Substitutions in a minibinder against a bacterial DUF2829 protein

The target is a bacterial DUF2829 domain-containing protein.

Target sequence: MEPQGKVDGCFIQVQQGIGWAIKQLQHGLKVRRRNWNGKGQWLGLQNADGQSMNTLPYVYIVTVDGHRVPWLCSQTDLLSTDWEIATAE

Starting binder sequence: SPHLSPDQRRVLQAIFALAVEIIDFLDEKGEDSLMNEVKQLVADNRGTSDFLGALQRLQGLVADHKEAASKFASKFKELIQKVKELNAANQ

The predicted pose of the binder on its target:
């Protein structure tokens, strides 16, 4: 749901907060903040695999130059409600 | 793509929001195989400019699940119409 390109003629902006974002990450989907629009960054979840017993799950960010690094969640990111599914843009 | 208009971007996000609603519904129903297909469709279409194709593929996935097809029918109809209007406006 979105403020302009609506479904059902509804213009209510749905708040998609960190809880929603984490749920999508747990489904294996990629997410981003709308505020990051045009920057090419997105988040993914690395689950612990059966080959690495010393690795806990962690959220990574893919940077604009394509590098995957552990994500450092800011207070602003934590409290934001503009999370969305990441696009290739 | 870096060339999506604001309206195109809003429509793409509406398609993904619908897909996530479907994922949540299928997860609640224990339909893991179909849920995983919808997840894969979202992942495969992060860079799409073929909004109608993505939406029709999504609709096709849920078509064999009577309850999901019924629950989301009106949202599919409205979104498909919106995508067709967007495509016509951009010709």
């Amino acid at each position: 749901m979105e403020p302009q390109g609506k479904v059902d003629g509804c213009f209510i902006q749905v708040q998609q907060g960190i809880g929603w974002a984490i749920k999508q990450l747990q489904h294996g989907l990629k997410v981003r903040r709308r505020n990051w629009n045009g920057k090419g960054q997105w988040l993914g979840l690395q689950n612990a695999d059966g080959q690495s017993m010393n690795t806990l799950p962690y959220v990574y960010i893919v940077t604009v130059d394509g590098h995957r690094v552990p994500w450092l969640c800011s207070q602003t990111d934590l409290l934001s409600t503009d999370w969305e599914i990441a696009t290739a843009e | 793509s870096p060339h999506l208009s604001p309206d195109q971007r809003r429509v793409l996000q509406a398609i993904f929001a619908l897909a996530v609603e479907i994922i949540d519904f299928l997860d609640e129903k224990g339909e893991d195989s179909l849920m995983n297909e919808v997840k894969q469709l979202v992942a495969d279409n992060r860079g799409t400019s073929d909004f109608l194709g993505a939406l029709q593929r999504l609709q096709g996935l849920v078509a064999d699940h009577k309850e999901a097809a019924s629950k989301f029918a009106s949202k599919f109809k409205e979104l498909i119409q919106k995508v067709k209007e967007l495509n016509a406006a951009n010709q």

All structures and effects on binding described here are computed predictions, not measurements.

The first round changes Ala17 to Asn in the binder's first helix, where the alanine has no consistent contact with the target. Predicted binding is stronger, and this becomes the running best. The asparagine just grazes target Val14, Gln16 and Trp20, so its extra length may fill a little space at the interface.

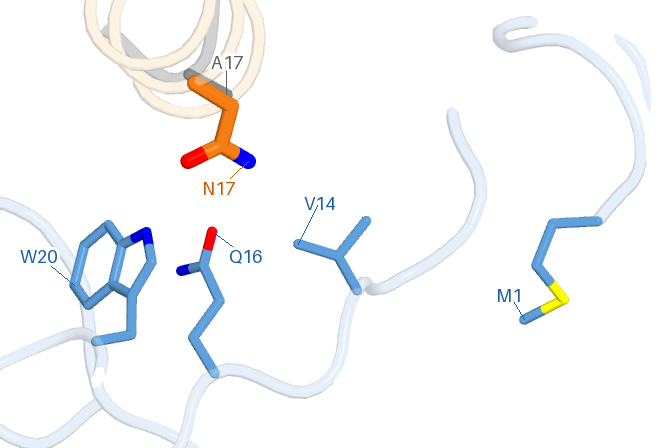
Ala17 to Asn, with the old side chain gray, the new one orange, and target residues including Val14, Gln16 and Trp20 blue. Dashes in these pictures mark polar contacts in a single prediction; a bond that most other predictions lack is treated as absent in the text.

Round two combines Val11 to Thr in helix 1 with Arg46 to Lys in a loop. The valine rests on target Phe11, while the arginine lies along target Lys30, Ala86 and Thr87 and hydrogen-bonds to the backbone of Ala86 and Ala88. The pair is predicted to be severely damaging and is dropped. Threonine loses Phe11, lysine keeps only the main-chain bond to Ala88, and binder Arg9 loses its salt bridge to target Glu89. Putting a hydroxyl beside an aromatic ring may be costly, but either substitution could be responsible.

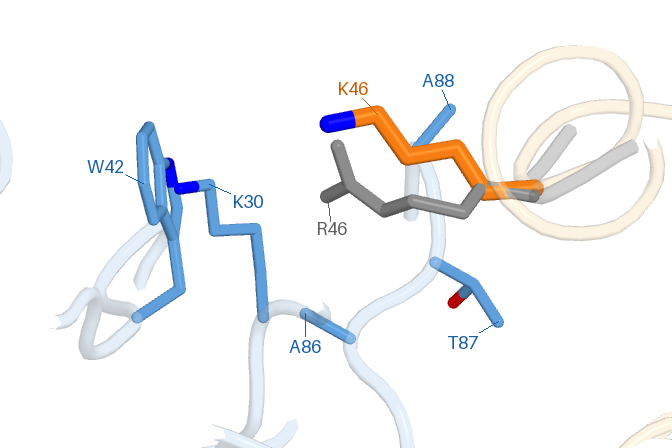
Arg46 to Lys, with target Lys30, Ala86, Thr87 and Ala88.

Next come Arg9 to Tyr in helix 1 and Lys39 to Arg in helix 2. Arg9 forms salt bridges with target Glu84 and Glu89 and a hydrogen bond with Asn37, close to the positive Arg32; Lys39 bonds to target His27. Predicted binding is weaker, so neither is kept. Tyrosine meets target Arg34 and hydrogen-bonds to Glu84, while the new arginine reaches Gly28, Leu29 and the His27 backbone. These contacts may not repay the lost charge pairs.

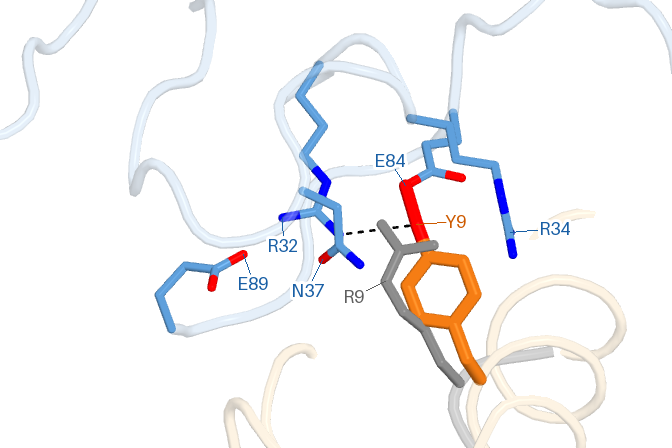
Arg9 to Tyr, with target Arg32, Arg34, Asn37, Glu84 and Glu89.

Round four changes Asp24 to Glu in helix 1 and Ala43 to Glu in helix 2. The aspartate pairs with target Lys23, and the alanine has no regular partner. Together the substitutions are predicted to stabilize the complex, and both enter the running best. Glu24 retains the salt bridge, lies against Lys23 and adds a hydrogen bond to target Gln24, while Glu43 brushes target Gly28, Leu29 and Lys30. Longer reach toward this polar surface plausibly helps at either position.

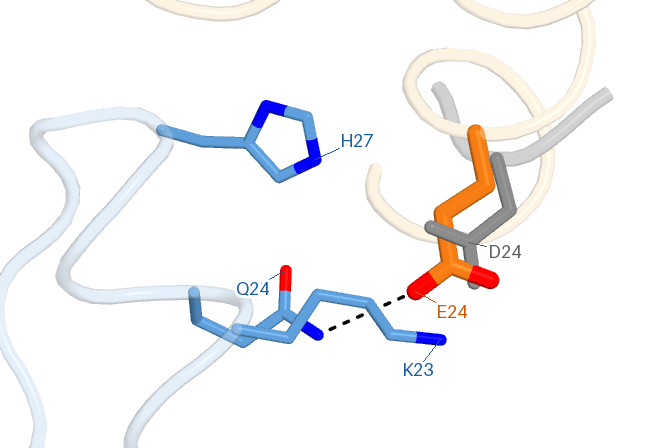
Asp24 to Glu, with target Lys23, Gln24 and His27.

Round five pairs Ser1 to Lys, at the binder's otherwise unengaged N terminus, with Gln13 to Asp in helix 1. The glutamine sits against target Glu84 and hydrogen-bonds to the backbone of Ile85. Predicted binding is much weaker, and the variant is discarded. Lys1 only skims target Glu89. Asp13 finds a salt bridge with target Arg34, but gives up the backbone bond and puts negative charge beside Glu84, the likelier source of trouble.

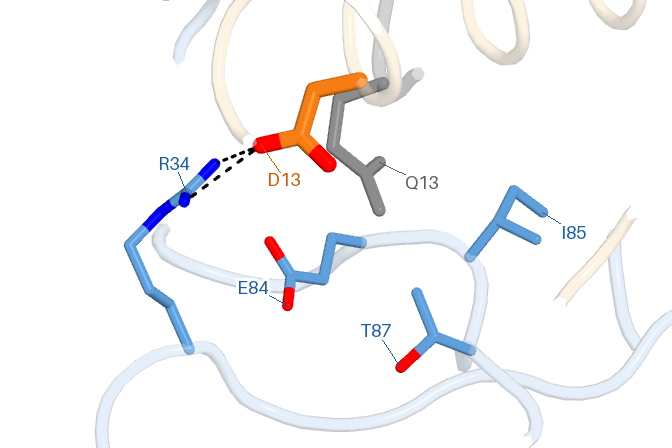
Gln13 to Asp, with target Arg34, Glu84, Ile85 and Thr87.

Phe16 to Leu follows on its own, replacing a helix 1 ring that covers target Ile85 and Thr87. It is predicted to be tolerated, with no clear gain, and the running best stands. Leucine touches only Ile85, which suggests that a smaller hydrophobic side chain can do the essential work here.

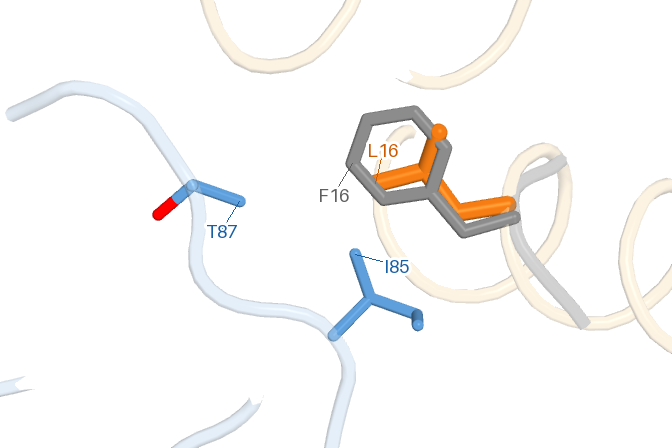
Phe16 to Leu, with target Ile85 and Thr87.

Round seven returns Glu24 to Asp and changes Arg46 to Leu. The glutamate engages target Lys23 and Gln24; the arginine contacts target Lys30 and the backbone of Ala86 and Ala88. The combination is predicted to destabilize the complex and is set aside. Asp24 bonds to target His27 but lacks the salt bridge and the Gln24 bond, and Leu46 retains only the main-chain link to Ala88. A cost from shortening the acid would agree with round four, though it is not isolated.

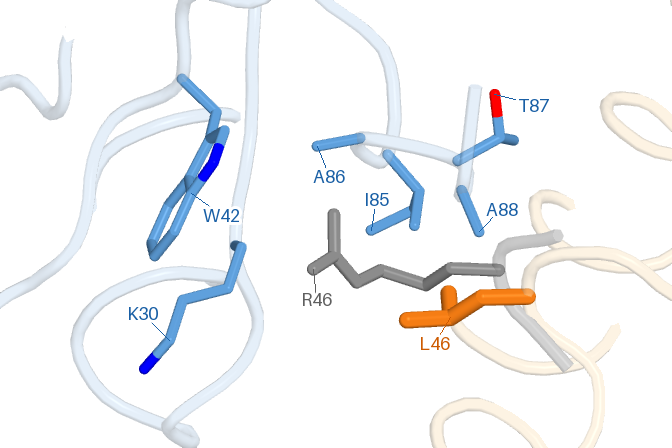
Arg46 to Leu, with target Lys30, Trp42 and Ile85 through Ala88.

In round eight, Phe16 to Leu comes with Leu86 to Phe. Phe16 lies over target Ile85 and Thr87, whereas binder Leu86, in helix 4, makes no lasting target contact. The pair is predicted to be advantageous and is carried forward. Leu16 keeps Ile85, and Phe86 stays off the target. Elsewhere, binder Glu43 gains a salt bridge to target Lys30 as binder Arg9 loses one to Glu84. Since Leu16 alone was neutral, Phe86 seems to matter, perhaps through the binder's internal packing; no direct contact explains it.

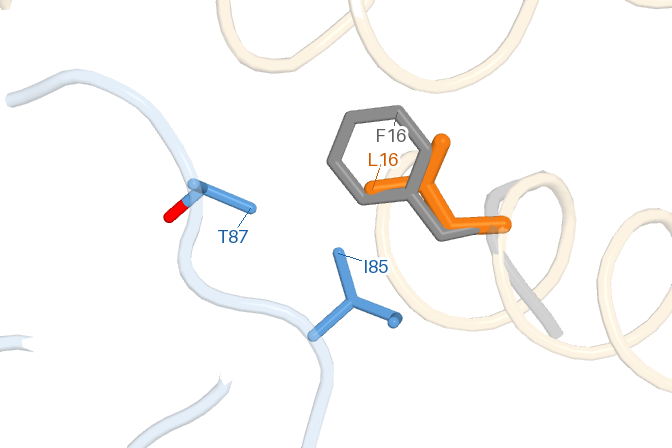
Phe16 to Leu, beside target Ile85 and Thr87.

Round nine tries Ala14 to Ser in helix 1 with Arg46 to Lys. The alanine touches target Phe11, and the arginine runs along target Ala86 to Ala88, near the like charge of Lys30. Predicted binding is essentially unchanged, and neither is adopted. Serine lightly contacts target Phe11 and Ile12, and lysine holds just the main-chain bond. This casts suspicion on Thr11 in round two, although the surrounding design has since changed.

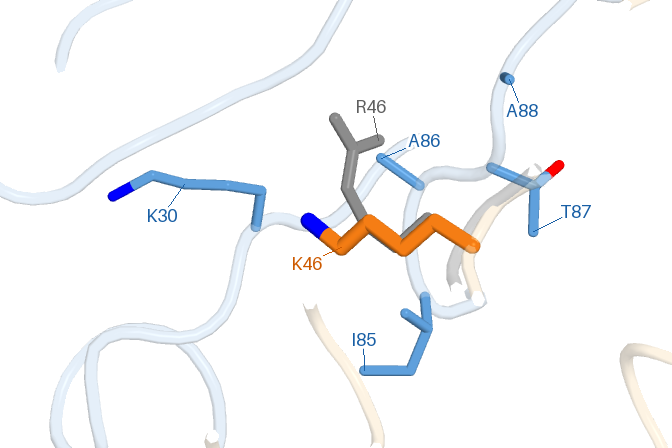
Arg46 to Lys, with target Lys30 and Ile85 through Ala88.

Round ten makes Leu12 to Ala in helix 1 and Lys82 to Leu in helix 4. Leu12 leans on target Thr87; Lys82 stretches across target Asp8, Cys10 and Phe11, forming a salt bridge with the aspartate. The predicted complex is greatly destabilized, so both are rejected. Alanine no longer reaches Thr87, and Leu82 contacts target Lys6, Cys10 and Phe11 but cannot pair with Asp8. Lost packing and lost charge pairing could both contribute.

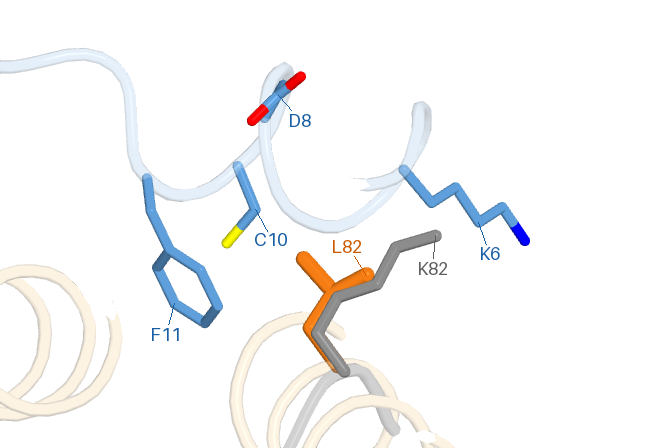
Lys82 to Leu, with target Lys6, Asp8, Cys10 and Phe11.

Asp7 to Glu then lengthens a helix 1 residue with no steady partner on the target. The substitution is predicted to be neutral and is not retained. Glutamate also stays clear of the target and carries the same charge, so there is little reason for a difference.

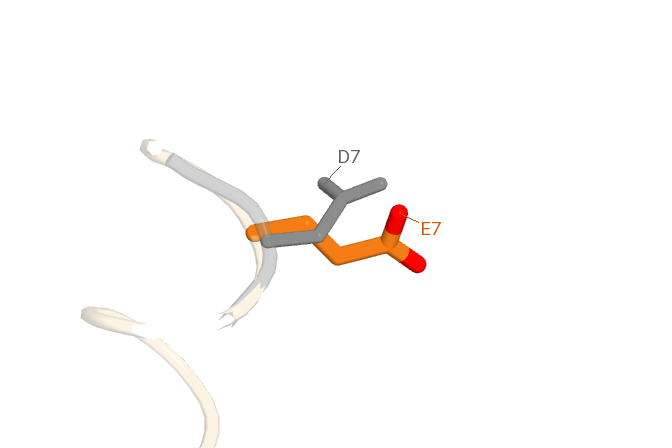
Asp7 to Glu, with no target residue near enough to show.

Round twelve makes Arg46 to Lys alone, where the arginine touches target Thr87 and bonds to the backbone of Ala86 and Ala88. Predicted binding holds level, leaving the running best as it is. Lysine rests on Ala86 and preserves the Ala88 bond, which joins two main chains and so should depend little on the side chain.

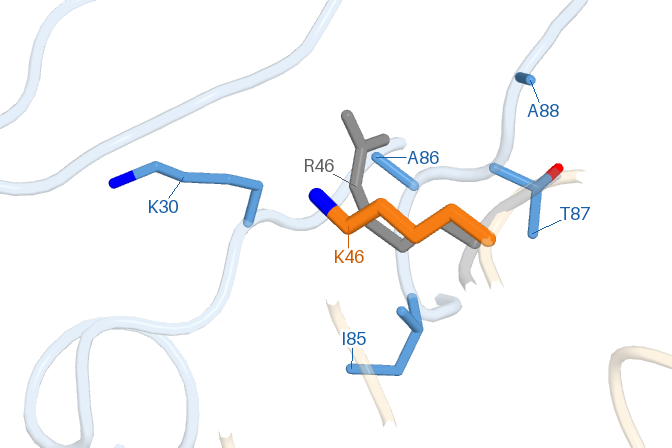
Arg46 to Lys, beside target Lys30 and Ile85 through Ala88.

Glu78 to Lys reverses a charge in helix 4, where the glutamate makes glancing contact with target Cys10. This is predicted to be tolerated without benefit, and Glu78 stays. The lysine has no persistent target contact, consistent with a peripheral position.

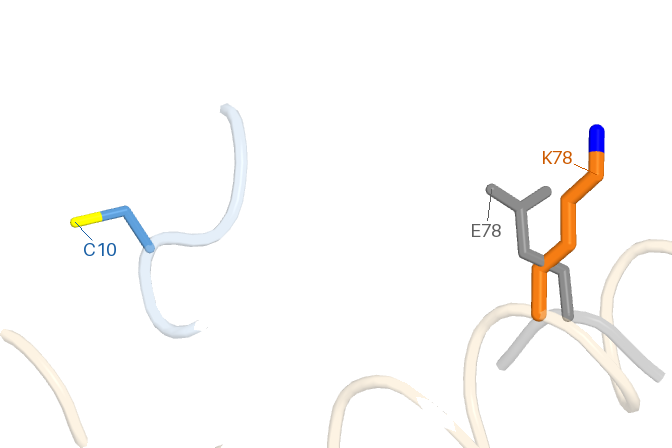
Glu78 to Lys, with target Cys10.

Round fourteen combines Val11 to Phe and Leu16 to Ile, at positions resting on target Phe11 and Ile85 respectively. Predicted binding is far weaker, and the pair is dropped. Both new residues keep those partners, so their contacts alone do not explain the result, though binder Glu43 loses its bridge to target Lys30. A bulky ring at 11 or branching near the backbone at 16 may disturb how the helix sits.

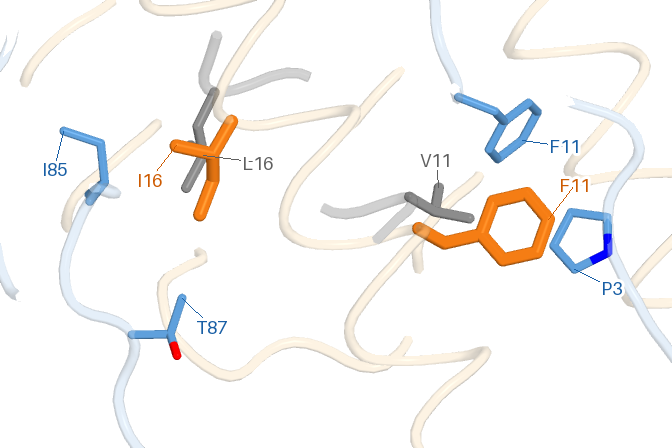
Val11 to Phe and Leu16 to Ile, with target Pro3, Phe11, Ile85 and Thr87.

His3 to Tyr alters the binder's N-terminal loop, where the histidine just reaches target Glu89. There is no appreciable change in predicted binding, and the histidine remains. Tyrosine finds no stable contact, suggesting that this position contributes little.

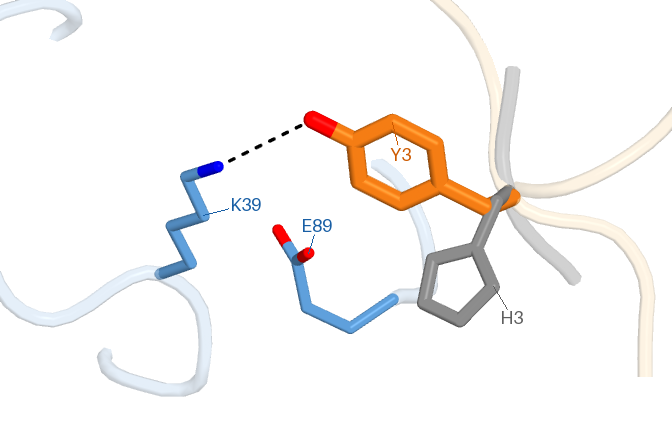
His3 to Tyr, with target Lys39 and Glu89.

Round sixteen changes Arg46 to Val, removing the long, charged side chain beside target Lys30, Ala86 and Thr87. The substitution is predicted to be tolerated, but does not displace the running best. Valine keeps the Thr87 contact and the main-chain bond to Ala88, so the arginine's bond to Ala86 appears dispensable.

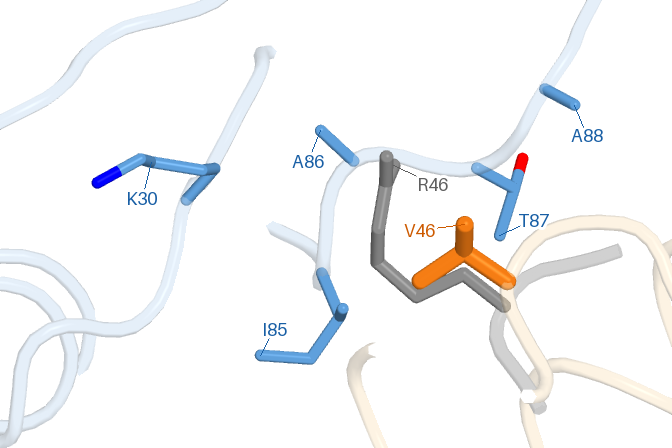
Arg46 to Val, with target Lys30 and Ile85 through Ala88.

Arg9 to Ser and Gln13 to Phe come next. Here Arg9 hydrogen-bonds to target Thr87, and Gln13 still engages target Glu84 and the Ile85 backbone. The pair is predicted to be highly damaging and is discarded. Serine falls out of contact, while phenylalanine lies on Glu84 and Thr87, and binder Leu12 loses its hold on Thr87. As in round five, the missing bond to Ile85 is a plausible cause, since a phenyl ring cannot replace the amide's hydrogen bond.

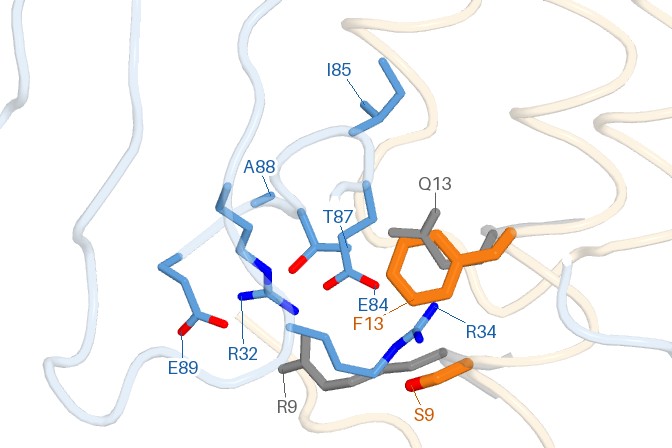
Arg9 to Ser and Gln13 to Phe, with target residues including Glu84, Ile85 and Thr87.

Val20 to Leu enlarges a helix 1 residue nestled among target Trp20, Gln24 and Ile85. Predicted binding weakens, so valine is kept. Leucine touches the same residues, but binder Glu24 trades its Gln24 bond for a salt bridge with target Lys23, and binder Glu43 loses its bridge to Lys30. The site probably fits valine already, and extra bulk may shift its neighbours.

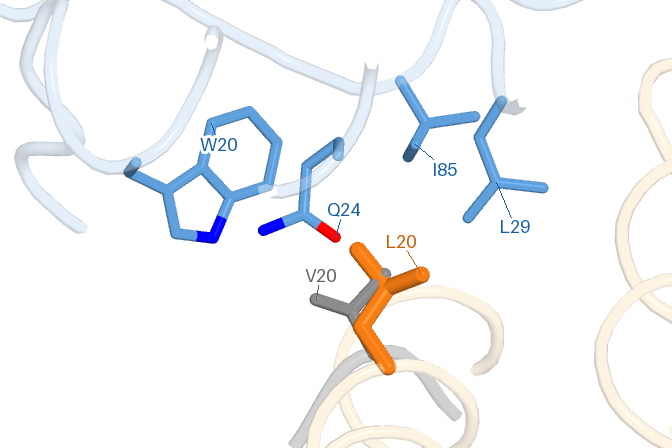
Val20 to Leu, with target Trp20, Gln24, Leu29 and Ile85.

Round nineteen makes Arg46 to Leu by itself, again replacing the arginine along target Ala86 to Ala88. Predicted binding is about the same, and the running best is unchanged. Like valine, leucine contacts Thr87 and maintains the Ala88 bond. That points toward Asp24 as the liability in round seven, allowing for the different background.

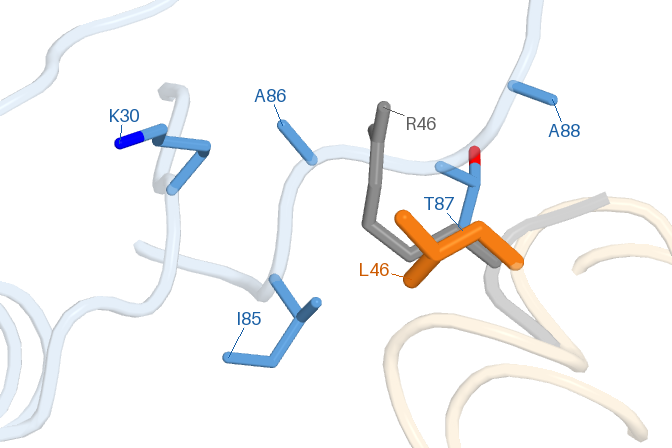
Arg46 to Leu, with target Lys30 and Ile85 through Ala88.

The best design overall comes from round eight and carries Phe16 to Leu, Ala17 to Asn, Asp24 to Glu, Ala43 to Glu and Leu86 to Phe. Its predicted binding is much stronger than that of the starting design, and its interface is modelled with confidence.

Final binder sequence: SPHLSPDQRRVLQAILNLAVEIIEFLDEKGEDSLMNEVKQLVEDNRGTSDFLGALQRLQGLVADHKEAASKFASKFKELIQKVKEFNAANQ

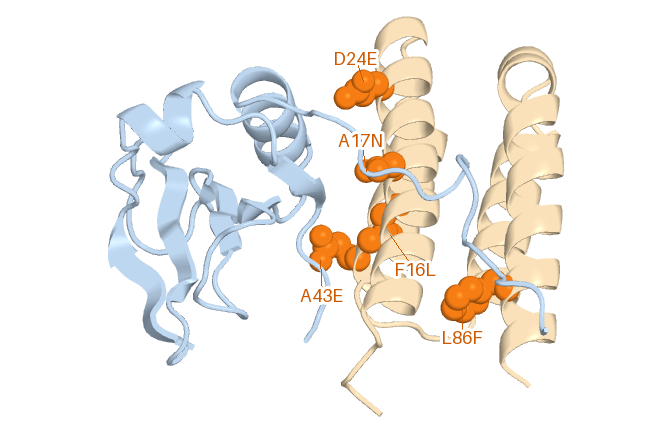
The final complex, with the target pale blue, the binder pale orange and the substituted side chains as orange spheres.

The predictions favor a binder whose first helix presents closely fitted nonpolar side chains: Val11 and Ala14 against target Phe11, Leu12 against Thr87, Leu or Phe at 16 against Ile85, and Val20 among Trp20, Gln24 and Ile85. Between them they favor neutral amides, with binder Gln13 bonding to the target's Ile85 backbone and Asn at 17, the only substitution predicted to help when made alone.

Around this core, the preferred design uses long, charged side chains: binder Glu24 by target Lys23 and Gln24, Glu43 opposite Lys30, and Lys82 opposite Asp8. It also retains binder Arg9 and Lys39 and has Phe86 away from the interface, though all of these preferences rest on paired substitutions. Binder position 46 seems to work mainly through its backbone, accepting Lys, Val or Leu in the best design, and positions 3, 7 and 78 are indifferent to the changes tried.

The predictions argue against enlarging binder Val20 to Leu. With less certainty about individual blame, they also disfavor a polar or bulky residue at 11, an acid or aromatic ring at 13, isoleucine at 16, shortening 12 or 24, and removing the positive charge at 9 or 82.